Biochemist: The site on this UPF0033 domain-containing protein from Sphingomonadaceae mixes greasy side chains and prolines with acidic loops. How does a nanobody cover the nonpolar parts without stranding those charges away from water?

The target sequence is: MVSGVVRIDARGMRCPWPAVRLAKALRGGATSVTVIADDPQAPTELASVATAANAKMEIVLDEVYPTFVVTLR

The starting nanobody is: QVQLQESGGGLVQPGGSLRLSCAASGSTSGIALMGWYRQAPGKQRELVAAIKSDGSTFYADSVKGRFTISRDNAKNTVYLQMNSLKPEDTAVYYCTALDTKAFRYYWGQGTQVTVSS

Predicted complex (target, then binder):
């Protein structure tokens, strides 16, 4: 069982809520979080959360949706 | 930085057609996806169509068969050909571009499309 893997569907969610959800998941012990978000500020805000947690972030496409994969180092 | 400029919106009767254009300028080398969202008053934004850098396309079910997205690589421009327009297509249409290298999600200012009899 992979402990701490979390997926967050934040499509339609405005800032700051995608970033709040990511931060909560990381504080809760998630080691890998995948966030789908389409708010214009999502890359900036999610990157700030990842940096604060000393995590790496990648942007990938789930089909055509911006998807942010945040992984603790 | 990338700037997106939309054009081609307007007022049209049901059954009519419009062609939207979106020109991308600036540092465009990291753009992996361009597309169109729309937002009607009081509704959430929805993805309408998108085209990846490899040319593959996506369409929302509500527009399949009526809308066609295409790209002119030489001009860094995407087009949305909208045929058989319905009143339900009335919305502000936003051009979007995702730069996966710079971690930027660019949105245009929007162009109004109104379909009414």
């Amino acid at each position: 069982m992979v402990s701490g893997v979390v997926r967050i569907d934040a499509r339609g969610m405005r800032c700051p809520w995608p970033a709040v959800r990511l931060a909560k998941a990381l504080r809760g012990g998630a080691t890998s979080v995948t966030v789908i978000a389409d708010d214009p500020q999502a890359p900036t805000e999610l990157a700030s959360v990842a940096t604060a947690a000393n995590a790496k972030m990648e942007i990938v496409l789930d089909e055509v949706y911006p998807t942010f994969v945040v992984t603790l180092r | 930085q990338v700037q997106l400029q939309e054009s081609g919106g307007g007022l049209v009767q049901p059954g009519g057609s419009l062609r939207l254009s979106c020109a991308a300028s600036g540092s465009t080398s990291g753009i992996a996806l361009m597309g169109w969202y729309r937002q009607a008053p009081g509704k959430q934004r929805e993805l309408v169509a998108a085209i990846k850098s490899d040319g593959s396309t996506f369409y929302a079910d509500s527009v399949k068969g009526r809308f066609t997205i295409s790209r002119d690589n030489a001009k860094n421009t995407v087009y949305l050909q909208m045929n058989s327009l319905k009143p339900e297509d009335t919305a502000v249409y936003y051009c979007t571009a995702l730069d996966t290298k710079a971690f930027r999600y660019y949105w245009g200012q929007g162009t109004q499309v109104t379909v009414s009899s």

Structural biologist: Every structure and binding effect here is computed, and none is measured. Numbering runs sequentially along each chain, with no antibody scheme. Each mutant is compared with the parent sequence, meaning the best design so far.

Biochemist: What does T100I do in the binder's CDR3?

Structural biologist: The mutant is predicted to bind about as well as the parent sequence, which stays. Thr100 and Ile100 both rest against the target's strand residue Ile59, so a greasier side chain finds no new partner.

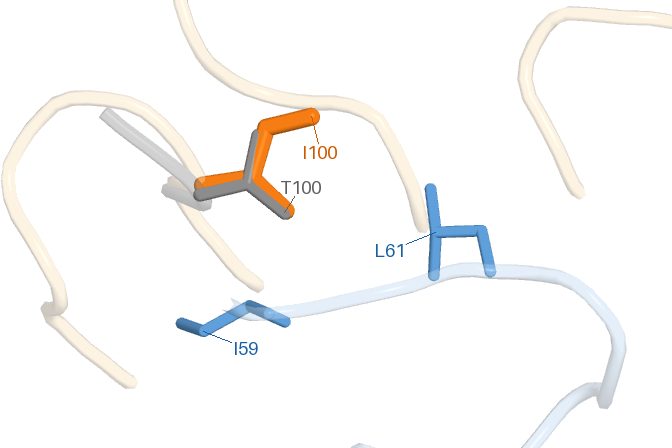
T100I is shown near Ile59 and Leu61, with the old side chain gray, the new one orange and target residues blue. The close-ups each come from a single predicted structure, whose polar contacts are dashed; the text counts only contacts that most of the models share.

Biochemist: And L98F, in the same loop?

Structural biologist: That is expected to hurt. Leu98 lies against the target's Ile59 and Pro66, whereas the Phe98 mutant has no reliable placement on the target. A rigid ring may fit that space poorly.

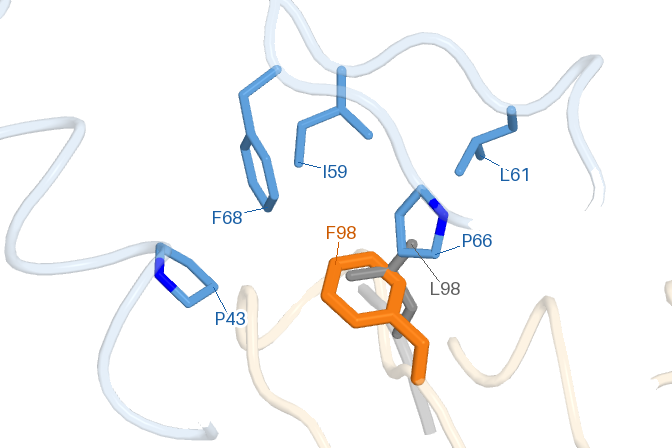
L98F is shown with the target's Pro43, Ile59, Leu61, Pro66 and Phe68.

Biochemist: How about Y105F, also in CDR3?

Structural biologist: It is level with the parent sequence by the score and is not kept. Either ring covers the target's Asp38, Pro43 and Pro66, suggesting that the hydroxyl adds little.

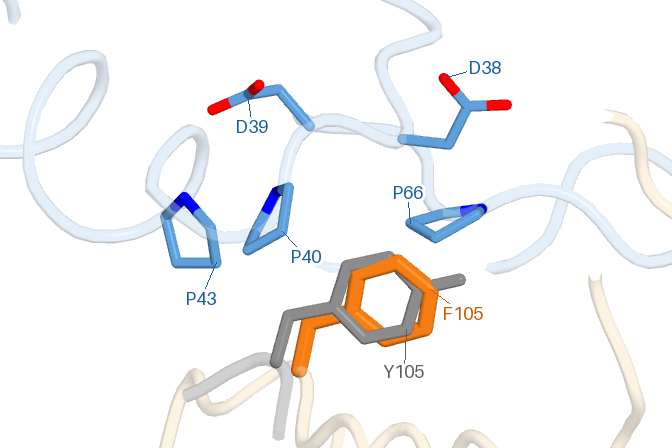
Y105F is shown with the target's Asp38, Asp39, Pro40, Pro43 and Pro66.

Biochemist: What happens with L98Y?

Structural biologist: This mutant is predicted to bind far worse. Leucine's fit against the target's Ile59 and Pro66 gives way to an uncertain binding mode. Tyrosine plausibly adds to the awkward ring a hydroxyl that is costly to bury.

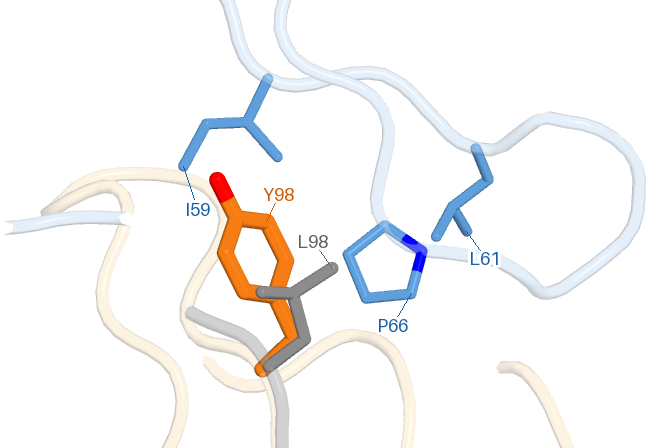
L98Y is laid onto the earlier design's pose, beside the target's Ile59, Leu61 and Pro66.

Biochemist: What about F58L, in CDR2?

Structural biologist: No real change is expected, so it is not adopted. Phe58 leans on the target's Val64, while Leu58 only grazes Glu63 and Val64. The binder's Lys52 loses its hydrogen bond to the target's Glu63 backbone, but new contacts may compensate, including a salt bridge from binder Arg45 to target Asp38.

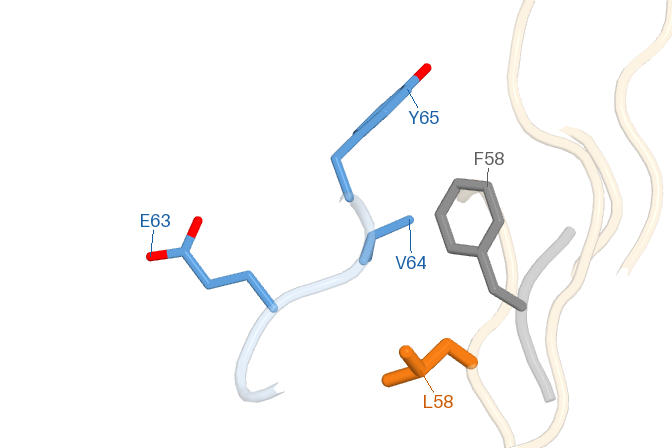
F58L is shown with the target's Glu63, Val64 and Tyr65.

Biochemist: And F103L, in CDR3?

Structural biologist: The score puts it on a par with the parent sequence, which again stays. Leucine meets the target's Met57 and Ile59 just as phenylalanine does, so this patch seems to need nonpolar contact without requiring a ring.

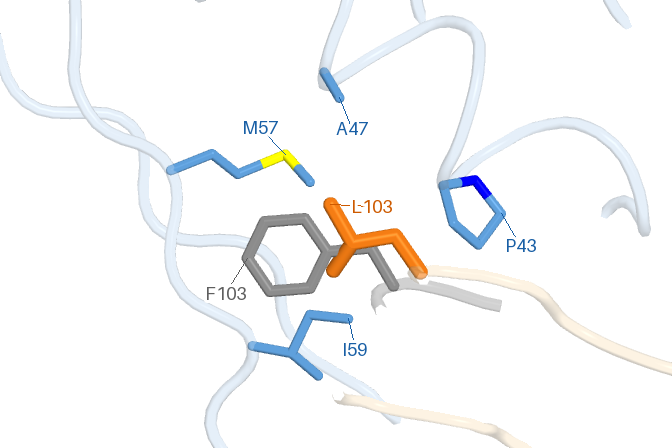
F103L is shown with the target's Pro43, Ala47, Met57 and Ile59.

Biochemist: How does K52V fare in CDR2?

Structural biologist: It is far inferior by the score. Lys52 runs along the target's Leu61 and Glu63 and donates a hydrogen bond to the Glu63 backbone. With valine, the complex cannot be modelled with confidence. The lost reach and positive charge could both matter beside this acidic loop.

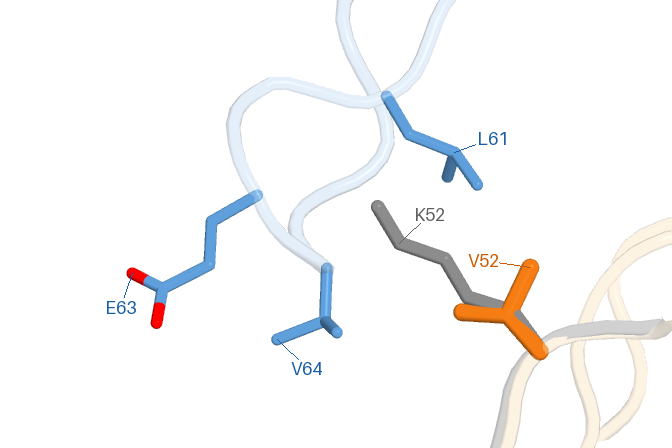
K52V is laid onto the earlier design's pose, beside the target's Leu61, Glu63 and Val64.

Biochemist: What does A32L do in CDR1?

Structural biologist: The mutant is predicted to bind worse. Ala32 only brushes the target's Leu61, and with leucine the binder has no dependable pose. So faint a contact does not explain the loss.

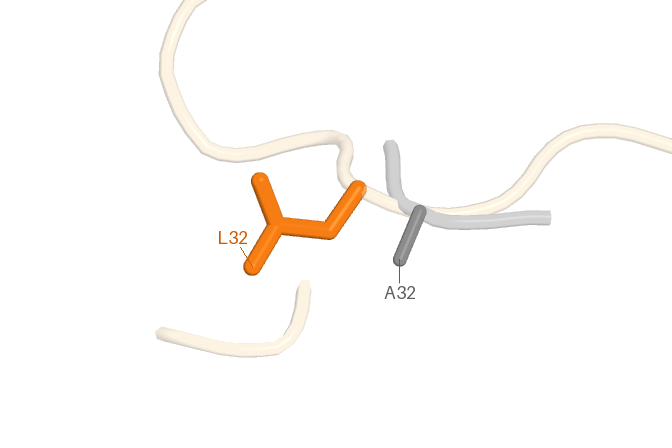
A32L is shown with no target residue close enough to be drawn.

Biochemist: What about L98A, back in CDR3?

Structural biologist: Expect it to hurt. The model no longer settles on a pose, and alanine is probably too short to span the target's Ile59 and Pro66 as leucine does. Shrinking this side chain is penalized, as is making it aromatic.

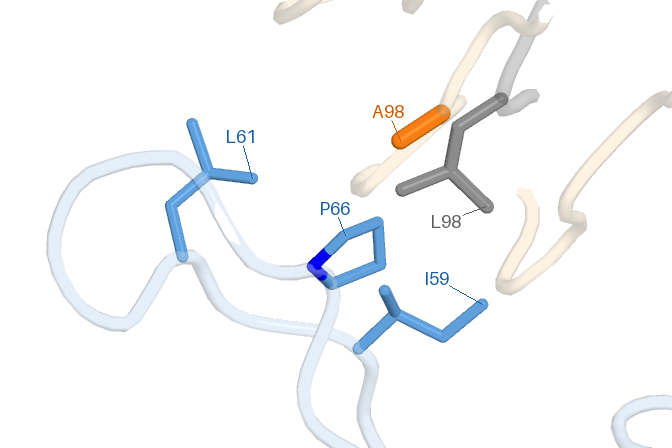
L98A is shown with the target's Ile59, Leu61 and Pro66.

Biochemist: And K52Y?

Structural biologist: Binding is predicted to be much worse. Lysine's contacts with the target's Leu61 and Glu63 again give way to an uncertain complex. Tyrosine has length and can donate a hydrogen bond, so flexibility or positive charge may be what both replacements lack.

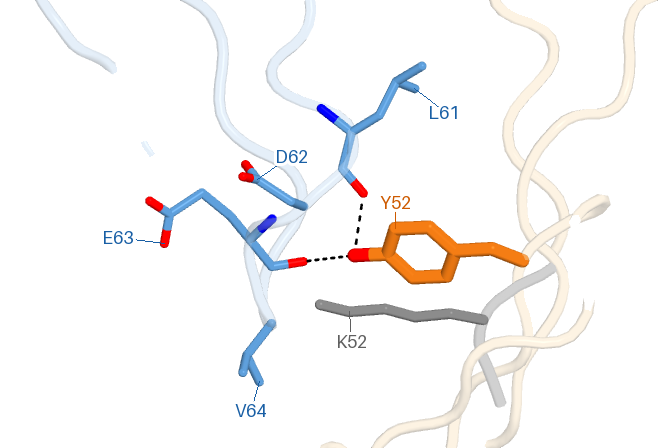
K52Y is shown with the target's Leu61, Asp62, Glu63 and Val64.

Biochemist: What comes of Y105W?

Structural biologist: It is predicted to bind far better and becomes the parent sequence. Tryptophan keeps tyrosine's contacts with the target's Asp38, Pro43 and Pro66 and adds Pro40, while the binder's Phe103 gains target Pro43. Proline rings stack well on aromatic faces, so the broader indole probably suits this surface. The binder's Lys52 again loses its bond to the target's Glu63 backbone, which therefore looks dispensable.

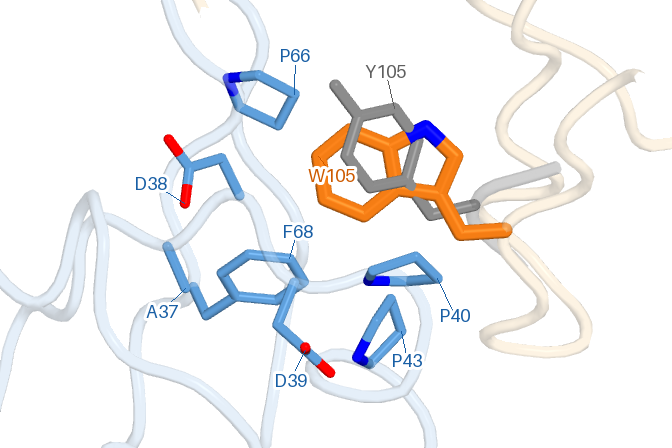
Y105W is shown with target residues including Asp38, Pro40, Pro43 and Pro66.

Biochemist: From there, what does W105M do?

Structural biologist: That edit is expected to hurt a great deal. Methionine still touches the target's Asp38, Pro43 and Pro66 but misses Pro40, and the binder's Leu33 and Leu98 both come off Pro66. Binder Arg45 gains a salt bridge to target Asp38, apparently too little to replace a broad, flat ring.

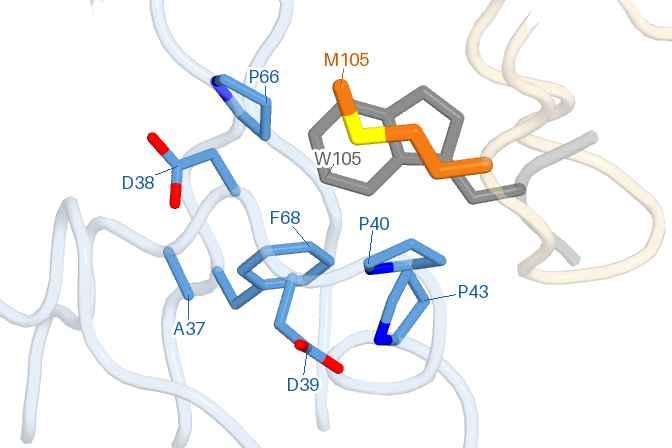
W105M is shown with target residues including Asp38, Pro40, Pro43 and Pro66.

Biochemist: How about L98Q?

Structural biologist: By the score it is far inferior. The binder shifts, with Gln98 keeping the target's Ile59, trading Pro66 for Leu61, and hydrogen bonding to the backbone of Val60 and Asp62. The binder's Leu33 slides from the target's Leu61 and Pro66 to Asp62 and Val64. The amide seems to find polar partners at the expense of the nonpolar fit.

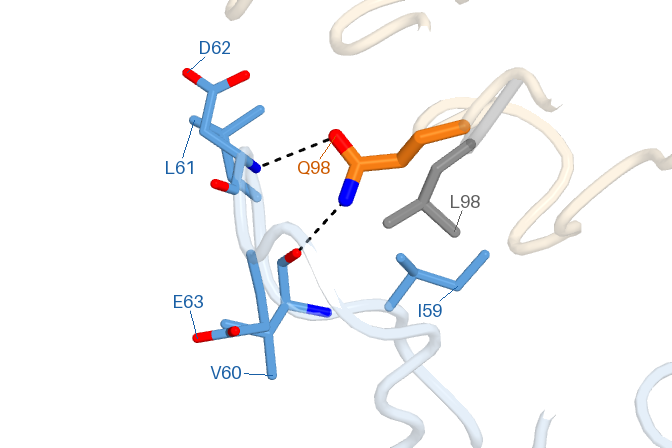
L98Q is shown with the old binder laid onto the new pose, beside target residues Ile59 through Glu63.

Biochemist: And A32R?

Structural biologist: It is expected neither to help nor to hurt, and is left behind. Like alanine, arginine just skims the target's Leu61. Elsewhere, binder Arg45 bonds to the target's Asp38 backbone and binder Trp105 reaches target Phe68. Since arginine is tolerated, bulk alone is unlikely to explain the leucine result, though the parent sequence differs.

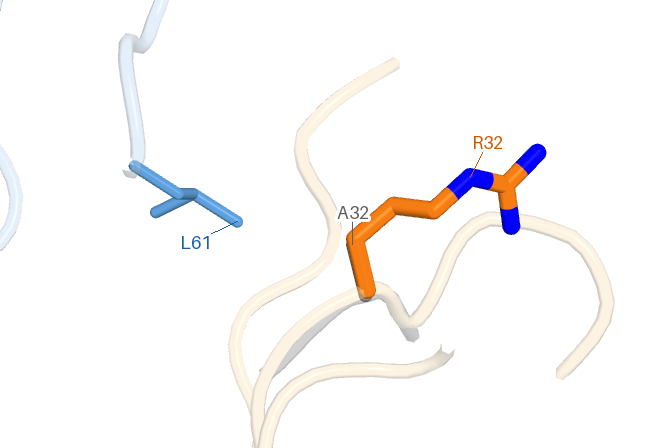
A32R is shown with the target's Leu61.

Biochemist: What does D99S do in CDR3?

Structural biologist: The mutant is predicted to bind much worse. Both residues make only glancing contact with the target's Ile59, and the binder's Phe103 loses the target's helix residue Ala47. That hardly accounts for so large a drop. Asp99 might help hold CDR3 in shape, but this is conjecture.

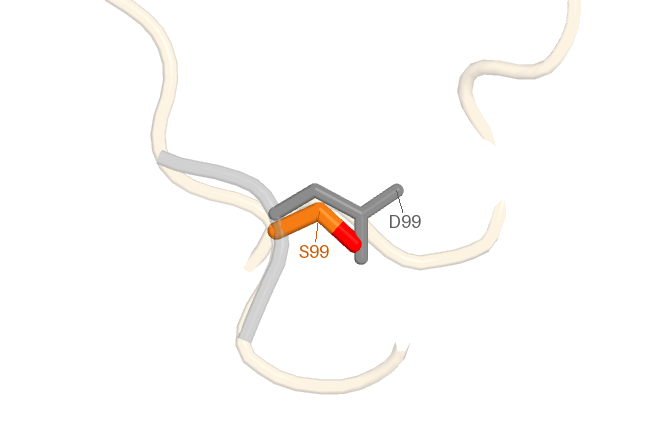
D99S is shown with no target residue close enough to be drawn.

Biochemist: What about F58R?

Structural biologist: It is superior by the score and joins Y105W in the parent sequence. Phe58 now rests on the target's Glu63 and Val64. Arginine keeps Val64 and adds a hydrogen bond to the Asp62 backbone, so its stem and charged tip plausibly suit a loop that is both greasy and acidic. The binder's Trp105 also gains the target's Ala37 and Phe68, and framework Gln44 meets target Gly12, while binder Lys52 gives up a bond to the target's Leu61 backbone.

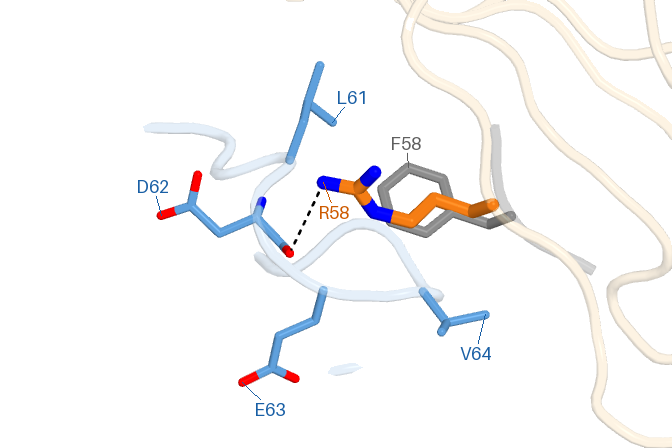
F58R is shown with the target's Leu61, Asp62, Glu63 and Val64.

Biochemist: And S56G, nearby in CDR2?

Structural biologist: It is expected to help, and it is kept. Neither serine nor glycine makes lasting contact with the target, but the binder's Arg58 gains a hydrogen bond to the target's Glu63 backbone. Glycine allows unusual backbone angles, so it may let CDR2 present that arginine better.

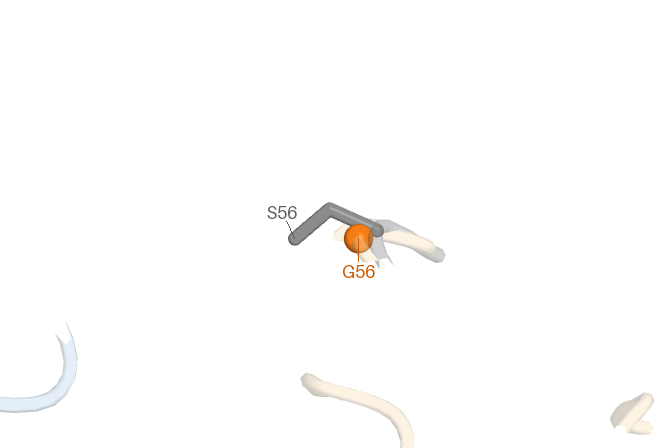
S56G is shown with no target residue close enough to be drawn.

Biochemist: Which design comes out best overall?

Structural biologist: The one carrying Y105W, F58R and S56G. It has a confidently modelled interface and is predicted to bind far better than the starting nanobody.

Its sequence is: QVQLQESGGGLVQPGGSLRLSCAASGSTSGIALMGWYRQAPGKQRELVAAIKSDGGTRYADSVKGRFTISRDNAKNTVYLQMNSLKPEDTAVYYCTALDTKAFRWYWGQGTQVTVSS

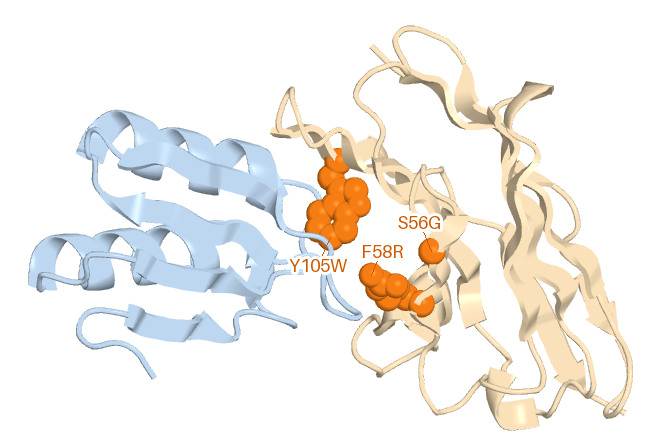
The whole final complex is shown with the target pale blue, the binder pale orange and side chains that differ from the start as orange spheres.

Biochemist: So what does this target want from a binder?

Structural biologist: The predictions favor a nonpolar CDR3 face. Binder position 105 does best with a broad aromatic, with tryptophan finally covering the target's Ala37, Asp38, Pro43, Pro66 and Phe68. Position 98 wants leucine's medium, branched shape against the target's Ile59 and Pro66. Positions 100 and 103 are more forgiving, having accepted isoleucine and leucine respectively.

Along the target's acidic loop, they favor long, flexible, positive side chains on the binder. Lys52 lies on the target's Leu61, and Arg58 covers Val64 while bonding to the backbone of Leu61 and Glu63, apparently aided by glycine at binder position 56. The binder's Leu33 and framework residues such as Tyr37, Leu47 and Trp107 add contacts, though no mutant tests them.

On the binder, the predictions argue against aromatic, tiny or polar residues at 98, valine or tyrosine at 52, methionine at 105 and leucine at 32. They also favor keeping Asp99, even though it makes little contact with the target.